Client: How does a binder grip a surface where exposed aromatic and aliphatic side chains lie among charged ones? The target is a Planctomycetota protein annotated as containing a methylated-DNA-[protein]-cysteine S-methyltransferase DNA binding domain.

Target sequence: MSVASTRAQAIAEILWELKKAEKLATLTSIANRAGFAPGTNGRTVATSLKTVRRDWPHLQWWRAVADNGQIDEEQKSYLAEAGFELEPAEDGGAVIESFASQLMLWDEPSDSGD

Starting minibinder: SIAEIAAAFAAGDAESKREFERLKRVARKRPELLKKFEERKRALSGLASAVRSALSDGGKTEKEVKDKYDDWLQAFTIFLLRIKRALAELEQ

Predicted starting complex, target first:
């Protein structure tokens, strides 16, 4: 199994954890939860999310948010539909209101290790 | 449509059962692994029951049915991913 496939699978499992908790997570925190280096601003997760979205488009990829809390146009509509409150940004995107309170608090070991 | 959801759910539910039975055969000497997957299957079955209830409730809208199906579909996806990974590791 390739490293990219392993990362994408770990991210998919984390997205399911976020869905169950109805929470969001920054790209850096997702990398740390999955046990791989986040890179600058969680870039390793951003890259692997392309694979997750291709292979499992029904998973809620949009729960993985930029480290700074800025939300692009596509992600904005998904978050709004899920009931998250958003504040408009100048670039046409949004910022999540009470961002810190919407983030997942990881208090149990990851279930990805079988 | 609700009919399309019902058909997709039935097919996926059957697939999850087949793959779980295969895992039980391949991993019979791995009781802790089987315990993990039994717990996961029970959780998936709870979500499946919610889908069946929504499908049988004539008062539910297509969106209400789809919301339950989407919850199950996500759990189902992760369940199969974990089973296929475990089978690949056990069977080499």
């Amino acid at each position: 199994m390739s490293v990219a496939s392993t990362r994408a699978q770990a991210i998919a499992e984390i997205l399911w954890e976020l869905k169950k908790a109805e929470k969001l997570a920054t790209l850096t925190s997702i990398a740390n939860r999955a046990g791989f280096a986040p890179g600058t601003n969680g870039r390793t997760v951003a890259t692997s999310l392309k694979t997750v979205r291709r292979d499992w488009p029904h998973l809620q990829w949009w729960r993985a948010v930029a480290d700074n809390g800025q939300i692009d146009e596509e992600q904005k509509s998904y978050l709004a539909e899920a009931g998250f409150e958003l504040e408009p940004a100048e670039d046409g995107g949004a910022v999540i209101e009470s961002f810190a309170s919407q983030l997942m608090l990881w208090d149990e070991p990851s279930d990805s290790g079988d | 449509s609700i009919a399309e959801i019902a058909a997709a759910f039935a097919a996926g539910d059957a697939e999850s059962k087949r793959e779980f039975e295969r895992l039980k055969r391949v991993a019979r000497k791995r009781p802790e692994l089987l315990k993990k997957f039994e717990e996961r299957k029970r959780a998936l079955s709870g979500l499946a029951s919610a889908v069946r209830s929504a499908l049988s409730d004539g008062g539910k809208t297509e969106k209400e049915v789809k919301d339950k199906y989407d919850d199950w579909l996500q759990a189902f996806t992760i369940f199969l991913l974990r089973i296929k990974r475990a089978l690949a590791e056990l069977e080499q």

Consultant: It has to cover the greasy patches while leaving the polar groups with partners. The starting design uses mainly its third helix, laid across the target's Trp16, Trp56, His58 and Leu59, with salt bridges to Glu13 and Lys19. All structures and effects here are computed, coming from a prediction of the complex and its interface, and none is measured.

Client: What does L73N/A88R do? In the binder's third helix, Leu73 rests on the target's His58, while Ala88 has no lasting contact.

Consultant: The pair is computed to be favorable and becomes the incumbent, the best design so far. Asn73 still lies against His58, and Arg88 grazes the target's Met1 and Gln9. The binder's Lys36 now touches Asp114, and its Leu81 backbone hydrogen-bonds to Gln9. A polar side chain may suit the histidine's surroundings, but neither substitution can be credited alone.

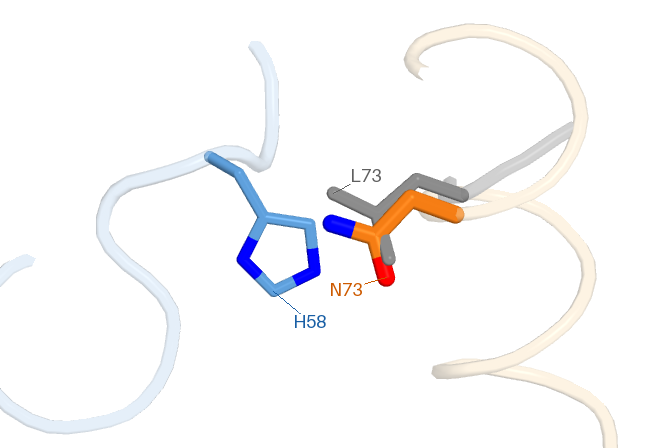
L73N beside the target's His58, with the old side chain gray, the new one orange and target residues blue. Each close-up shows one of several predicted models, with close polar atoms joined by dashes; only those that persist from model to model count as bonds in the text.

Client: Binder Arg82, on the same helix, packs against the target's Glu13 and forms salt bridges with it and Asp111. How about R82I?

Consultant: That is computed to be strongly unfavorable, and the binder no longer has a reliable placement. Isoleucine is short and uncharged, so it presumably leaves both carboxylates without their partner.

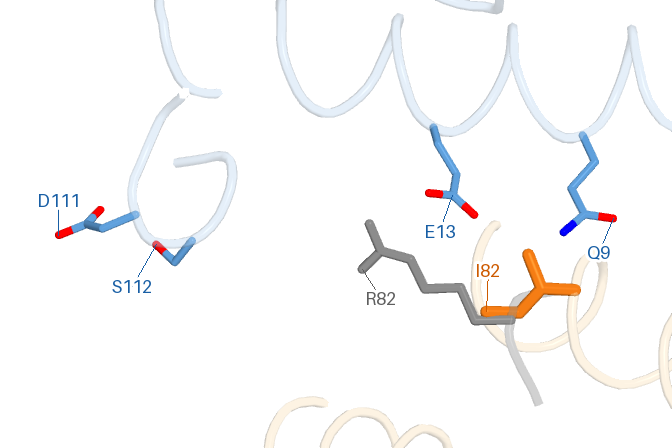
R82I with the target's Gln9, Glu13, Asp111 and Ser112.

Client: And I78L/R85K? The binder's Ile78 sits against the target's Ala12, Glu13 and Trp16, and Arg85, two turns along, against Gln9.

Consultant: Conservative as they look, together they are computed to be very unfavorable. Leu78 touches the same residues, while Lys85 moves to the target's Met1. The binder also loses the Lys36 salt bridge to Asp114, the Gln74 contact with Gln60 and the Leu81 hydrogen bond to Gln9. Altered branching at 78 or the missing guanidinium at 85 could be responsible.

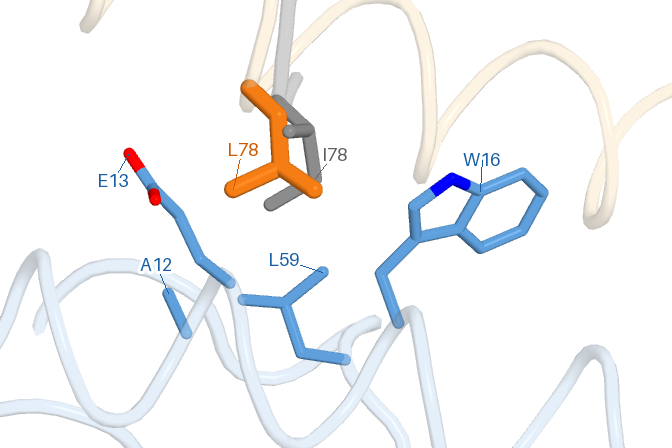
I78L with the target's Ala12, Glu13, Trp16 and Leu59.

Client: What if only Ile78 changes, as I78S, at that spot over Ala12, Glu13 and Trp16?

Consultant: The effect is computed to be heavily unfavorable, with no dependable bound arrangement. Serine probably leaves a gap and puts a hydroxyl where the tryptophan had nonpolar cover.

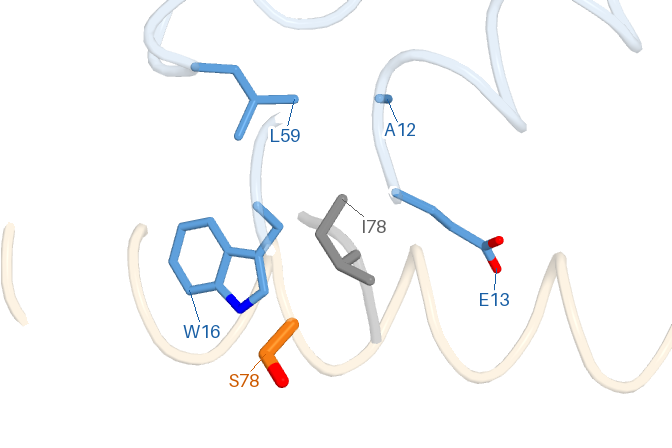
I78S with the target's Ala12, Glu13, Trp16 and Leu59.

Client: Arg30 lies in a binder loop and makes no persistent contact with the target. What comes of R30Y?

Consultant: It is computed to be about neutral, so the incumbent stays. Tyr30 finds no steady partner either. The hydrogen bond from the binder's Leu81 backbone to Gln9 disappears, which suggests that this bond is not decisive by itself.

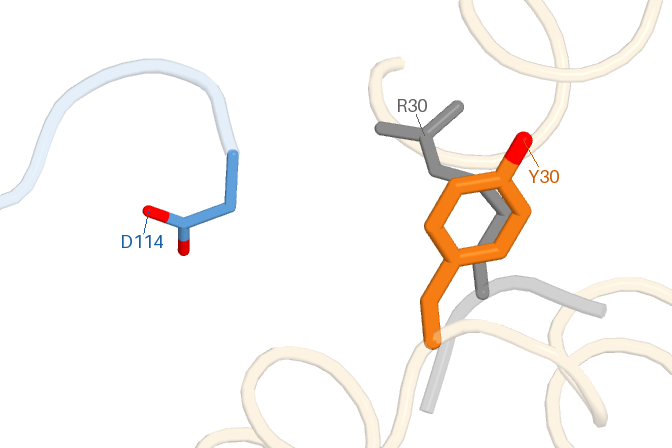
R30Y with the target's Asp114.

Client: Binder Asn73 leans on the target's His58. How does N73S fare?

Consultant: This variant is computed to be unfavorable by a wide margin. Ser73 still touches His58, but the binder's Thr77 loses both its packing and its hydrogen bond with that ring. The Leu81 bond to Gln9 goes too, while binder Ile78 gains contact with Leu59. Residue 73 may influence how the histidine meets Thr77, one helical turn away.

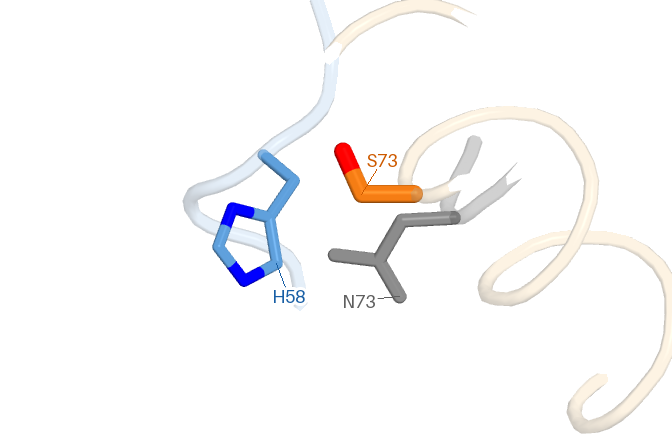
N73S beside the target's His58.

Client: Then what about T77L? The binder's Thr77 nestles against the target's Trp56, His58 and Leu59 and hydrogen-bonds to His58.

Consultant: Leucine there is computed to be severely unfavorable, and the prediction cannot settle on a complex. Threonine offers a methyl for packing and a hydroxyl for bonding in a small volume. Leucine lacks the hydroxyl and likely crowds the site as well.

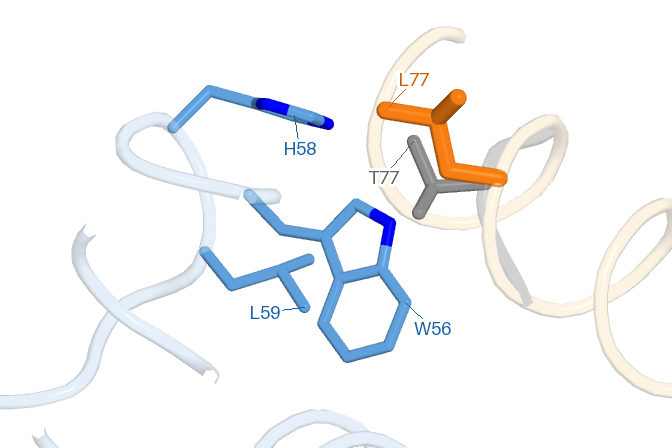
T77L, overlaid on the earlier design's pose, with the target's Trp56, His58 and Leu59.

Client: What happens with N73M, again replacing the binder asparagine that touches His58?

Consultant: It is computed to be unfavorable, though less so than serine. Met73 keeps the His58 contact and binder Ile78 picks up Leu59, but Thr77 again loses its hydrogen bond, and binder Lys36 lets go of Asp114. Touching the histidine is apparently not enough, since both replacements do so while disturbing the neighboring bond.

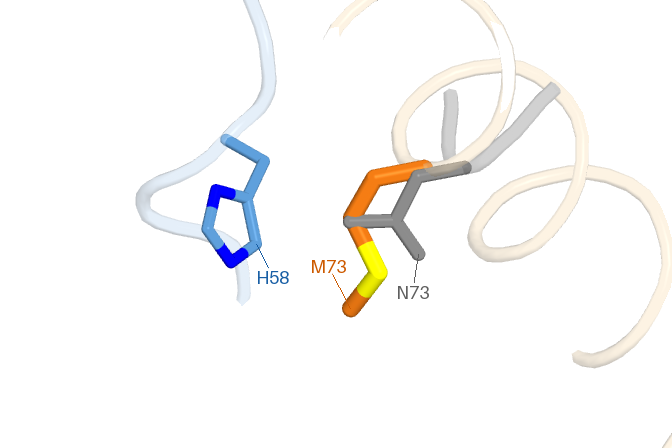
N73M beside the target's His58.

Client: Consider L81R/R88Y. Binder Leu81 packs against the target's Gln9 and Trp56, with a backbone hydrogen bond to Gln9, and Arg88 only brushes Met1 and Gln9.

Consultant: The combination is computed to be highly unfavorable and yields no trustworthy pose. I suspect the cost of forcing a long, charged side chain into leucine's place by Trp56, but the tyrosine's share cannot be separated out.

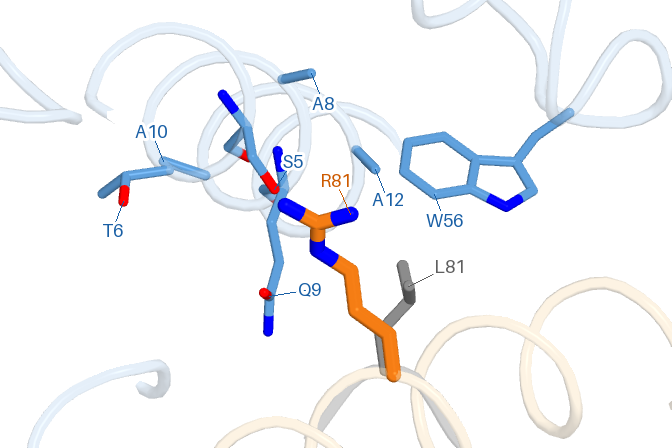
L81R, overlaid on the earlier design's pose, with the target's Ser5, Thr6, Ala8, Gln9, Ala10, Ala12 and Trp56.

Client: Ala75, in the binder's third helix, lies against the target's Trp16. What does A75V give?

Consultant: A change that is computed to be sharply unfavorable. Val75 still meets Trp16, but the binder loses the Asp71 salt bridge to Lys19 and the Lys36 contacts with Asp114. A new hydrogen bond from Arg82 to the target's Gly113 backbone and Arg88 packing on Met1 do not compensate. The extra bulk plausibly shifts the helix against the tryptophan.

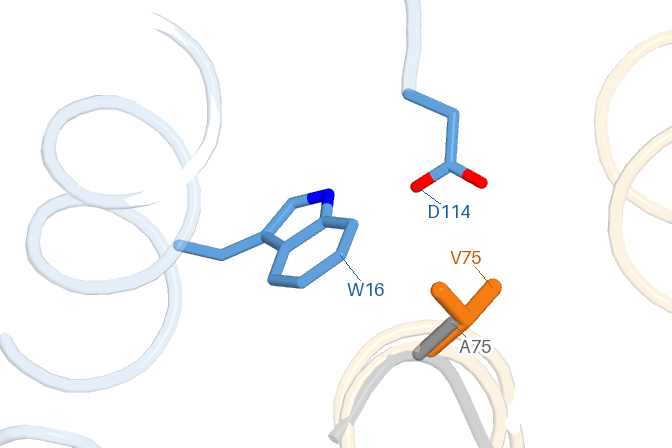
A75V with the target's Trp16 and Asp114.

Client: How about D70S? Asp70 is on that helix too, without any regular contact with the target.

Consultant: D70S is computed to be favorable and is carried into the new incumbent. Ser70 has no steady target contact either, so the contacts do not explain the gain. Removing a negative charge near a rather acidic target might help, but that is conjecture.

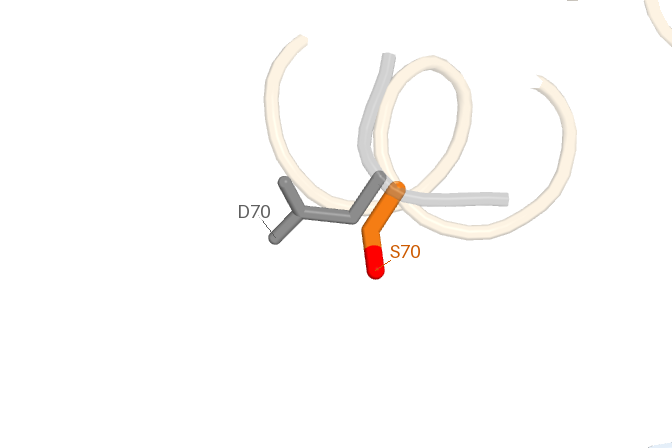
D70S, with no target residue near enough to be drawn.

Client: And A75N, at the binder alanine facing Trp16?

Consultant: Asparagine is computed to be strongly unfavorable. It remains against Trp16, and binder Arg82 adds a contact with Asp114. Since a polar and a nonpolar replacement both fare badly, the likeliest reading is that there is little room for more than a methyl.

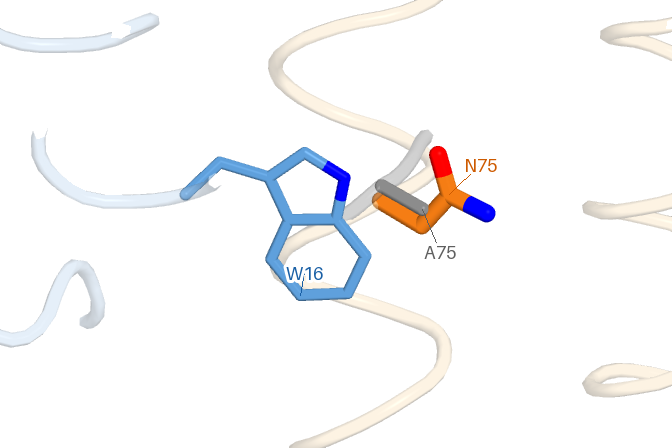
A75N against the target's Trp16.

Client: In the incumbent, binder Arg85 forms a salt bridge with the target's Glu13 and hydrogen-bonds to the Ser112 backbone. What does R85A do?

Consultant: The truncation is computed to be unfavorable. Ala85 makes only glancing contact with the target's Gln9. This position seems to benefit from a long side chain that carries hydrogen-bond donors out to the target.

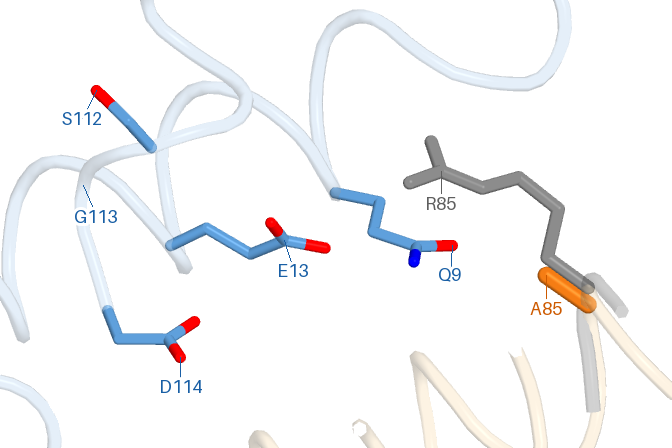
R85A with the target's Gln9, Glu13, Ser112, Gly113 and Asp114.

Client: Binder Arg88 just skims the target's Met1 and Gln9. What about R88F?

Consultant: Phenylalanine is computed to be favorable, and this variant takes over as incumbent. Phe88 packs against the target's Val3, probably a better use of the position than a loosely placed charge. Meanwhile binder Arg85 gives up Glu13 and Ser112 to pack against and hydrogen-bond with Gln9, so that rearrangement may contribute.

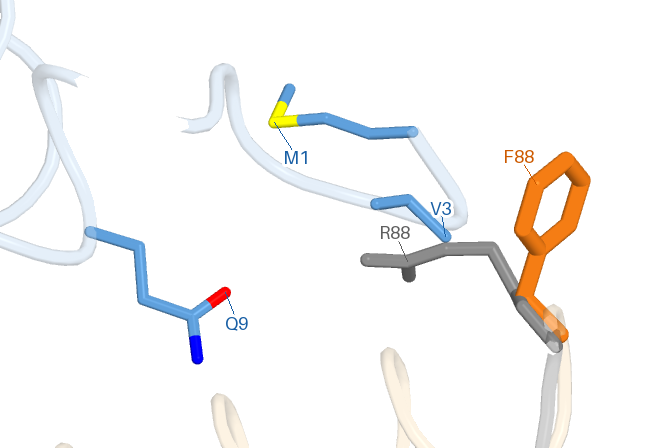
R88F with the target's Met1, Val3 and Gln9.

Client: Binder Arg85 now lies along the target's Gln9, hydrogen-bonding to it and to the Ala4 backbone. How does R85Y compare?

Consultant: It is computed to be far more unfavorable than favorable arginine: a large loss. Tyr85 packs against Met1 and Gln9 but makes neither hydrogen bond. A rigid ring presumably cannot reproduce the flexible reach and multiple donors that let arginine adapt to different partners.

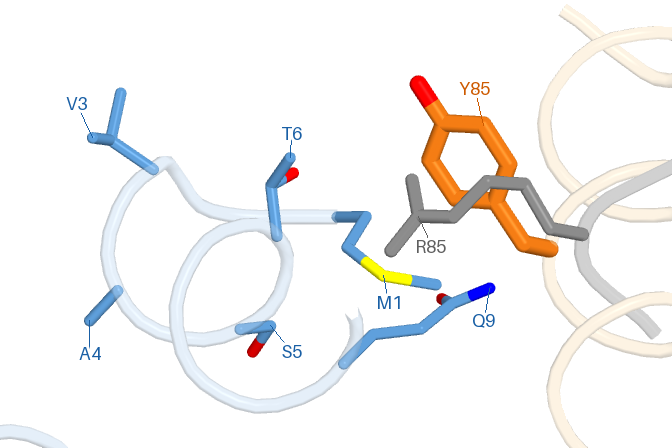
R85Y with the target's Met1, Val3, Ala4, Ser5, Thr6 and Gln9.

Client: And R82H? The binder's Arg82 packs against the target's Glu13 and Asp111 and pairs with both charges.

Consultant: That substitution is computed to be very unfavorable, leaving the binder's position uncertain. Histidine is shorter and mostly neutral, so, like isoleucine, it probably cannot bridge the two acids.

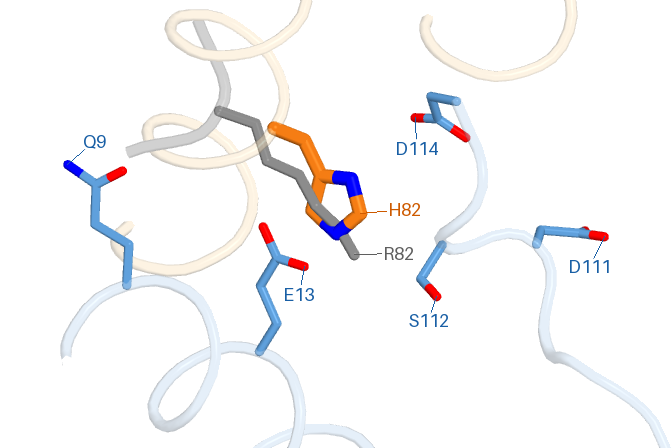
R82H with the target's Gln9, Glu13, Asp111, Ser112 and Asp114.

Client: Which design comes out best overall?

Consultant: The one carrying D70S/L73N/A88F relative to the start, with position 88 having passed through arginine. It is computed to be much more favorable than the starting design, and its interface is predicted with confidence.

Final sequence: SIAEIAAAFAAGDAESKREFERLKRVARKRPELLKKFEERKRALSGLASAVRSALSDGGKTEKEVKDKYSDWNQAFTIFLLRIKRALFELEQ

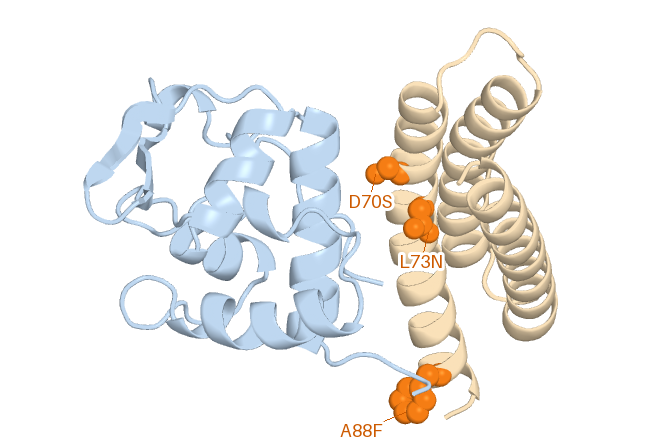
The whole final complex, with the target pale blue, the binder pale orange and side chains that differ from the start as orange spheres.

Client: So what does this target want from a binder?

Consultant: The predictions favor a closely fitted helix with nonpolar packing in the middle and polar partners around it. Against the target's Trp16, they favor a small Ala75 and a branched, hydrophobic Ile78, supported by binder Leu47 and Gln74. By the target's Trp56, His58 and Leu59, they favor a compact, hydrogen-bonding Thr77, flanked by Asn73 and Leu81, though the leucine was only changed in a pair.

Among the polar contacts, they favor Arg82 bridging the target's Glu13 and Asp111, and Arg85 donating hydrogen bonds around Gln9. In the final model, binder Lys36 and Arg40 also engage the acidic tail, and Asp71 pairs with the target's Lys19. At the edges, the predictions prefer an aromatic Phe88 on the target's Val3 and serine over aspartate at 70.

They argue against added bulk at 75 or 77, a small polar residue at 78, serine or methionine at 73, and giving up the arginine at 82 or 85.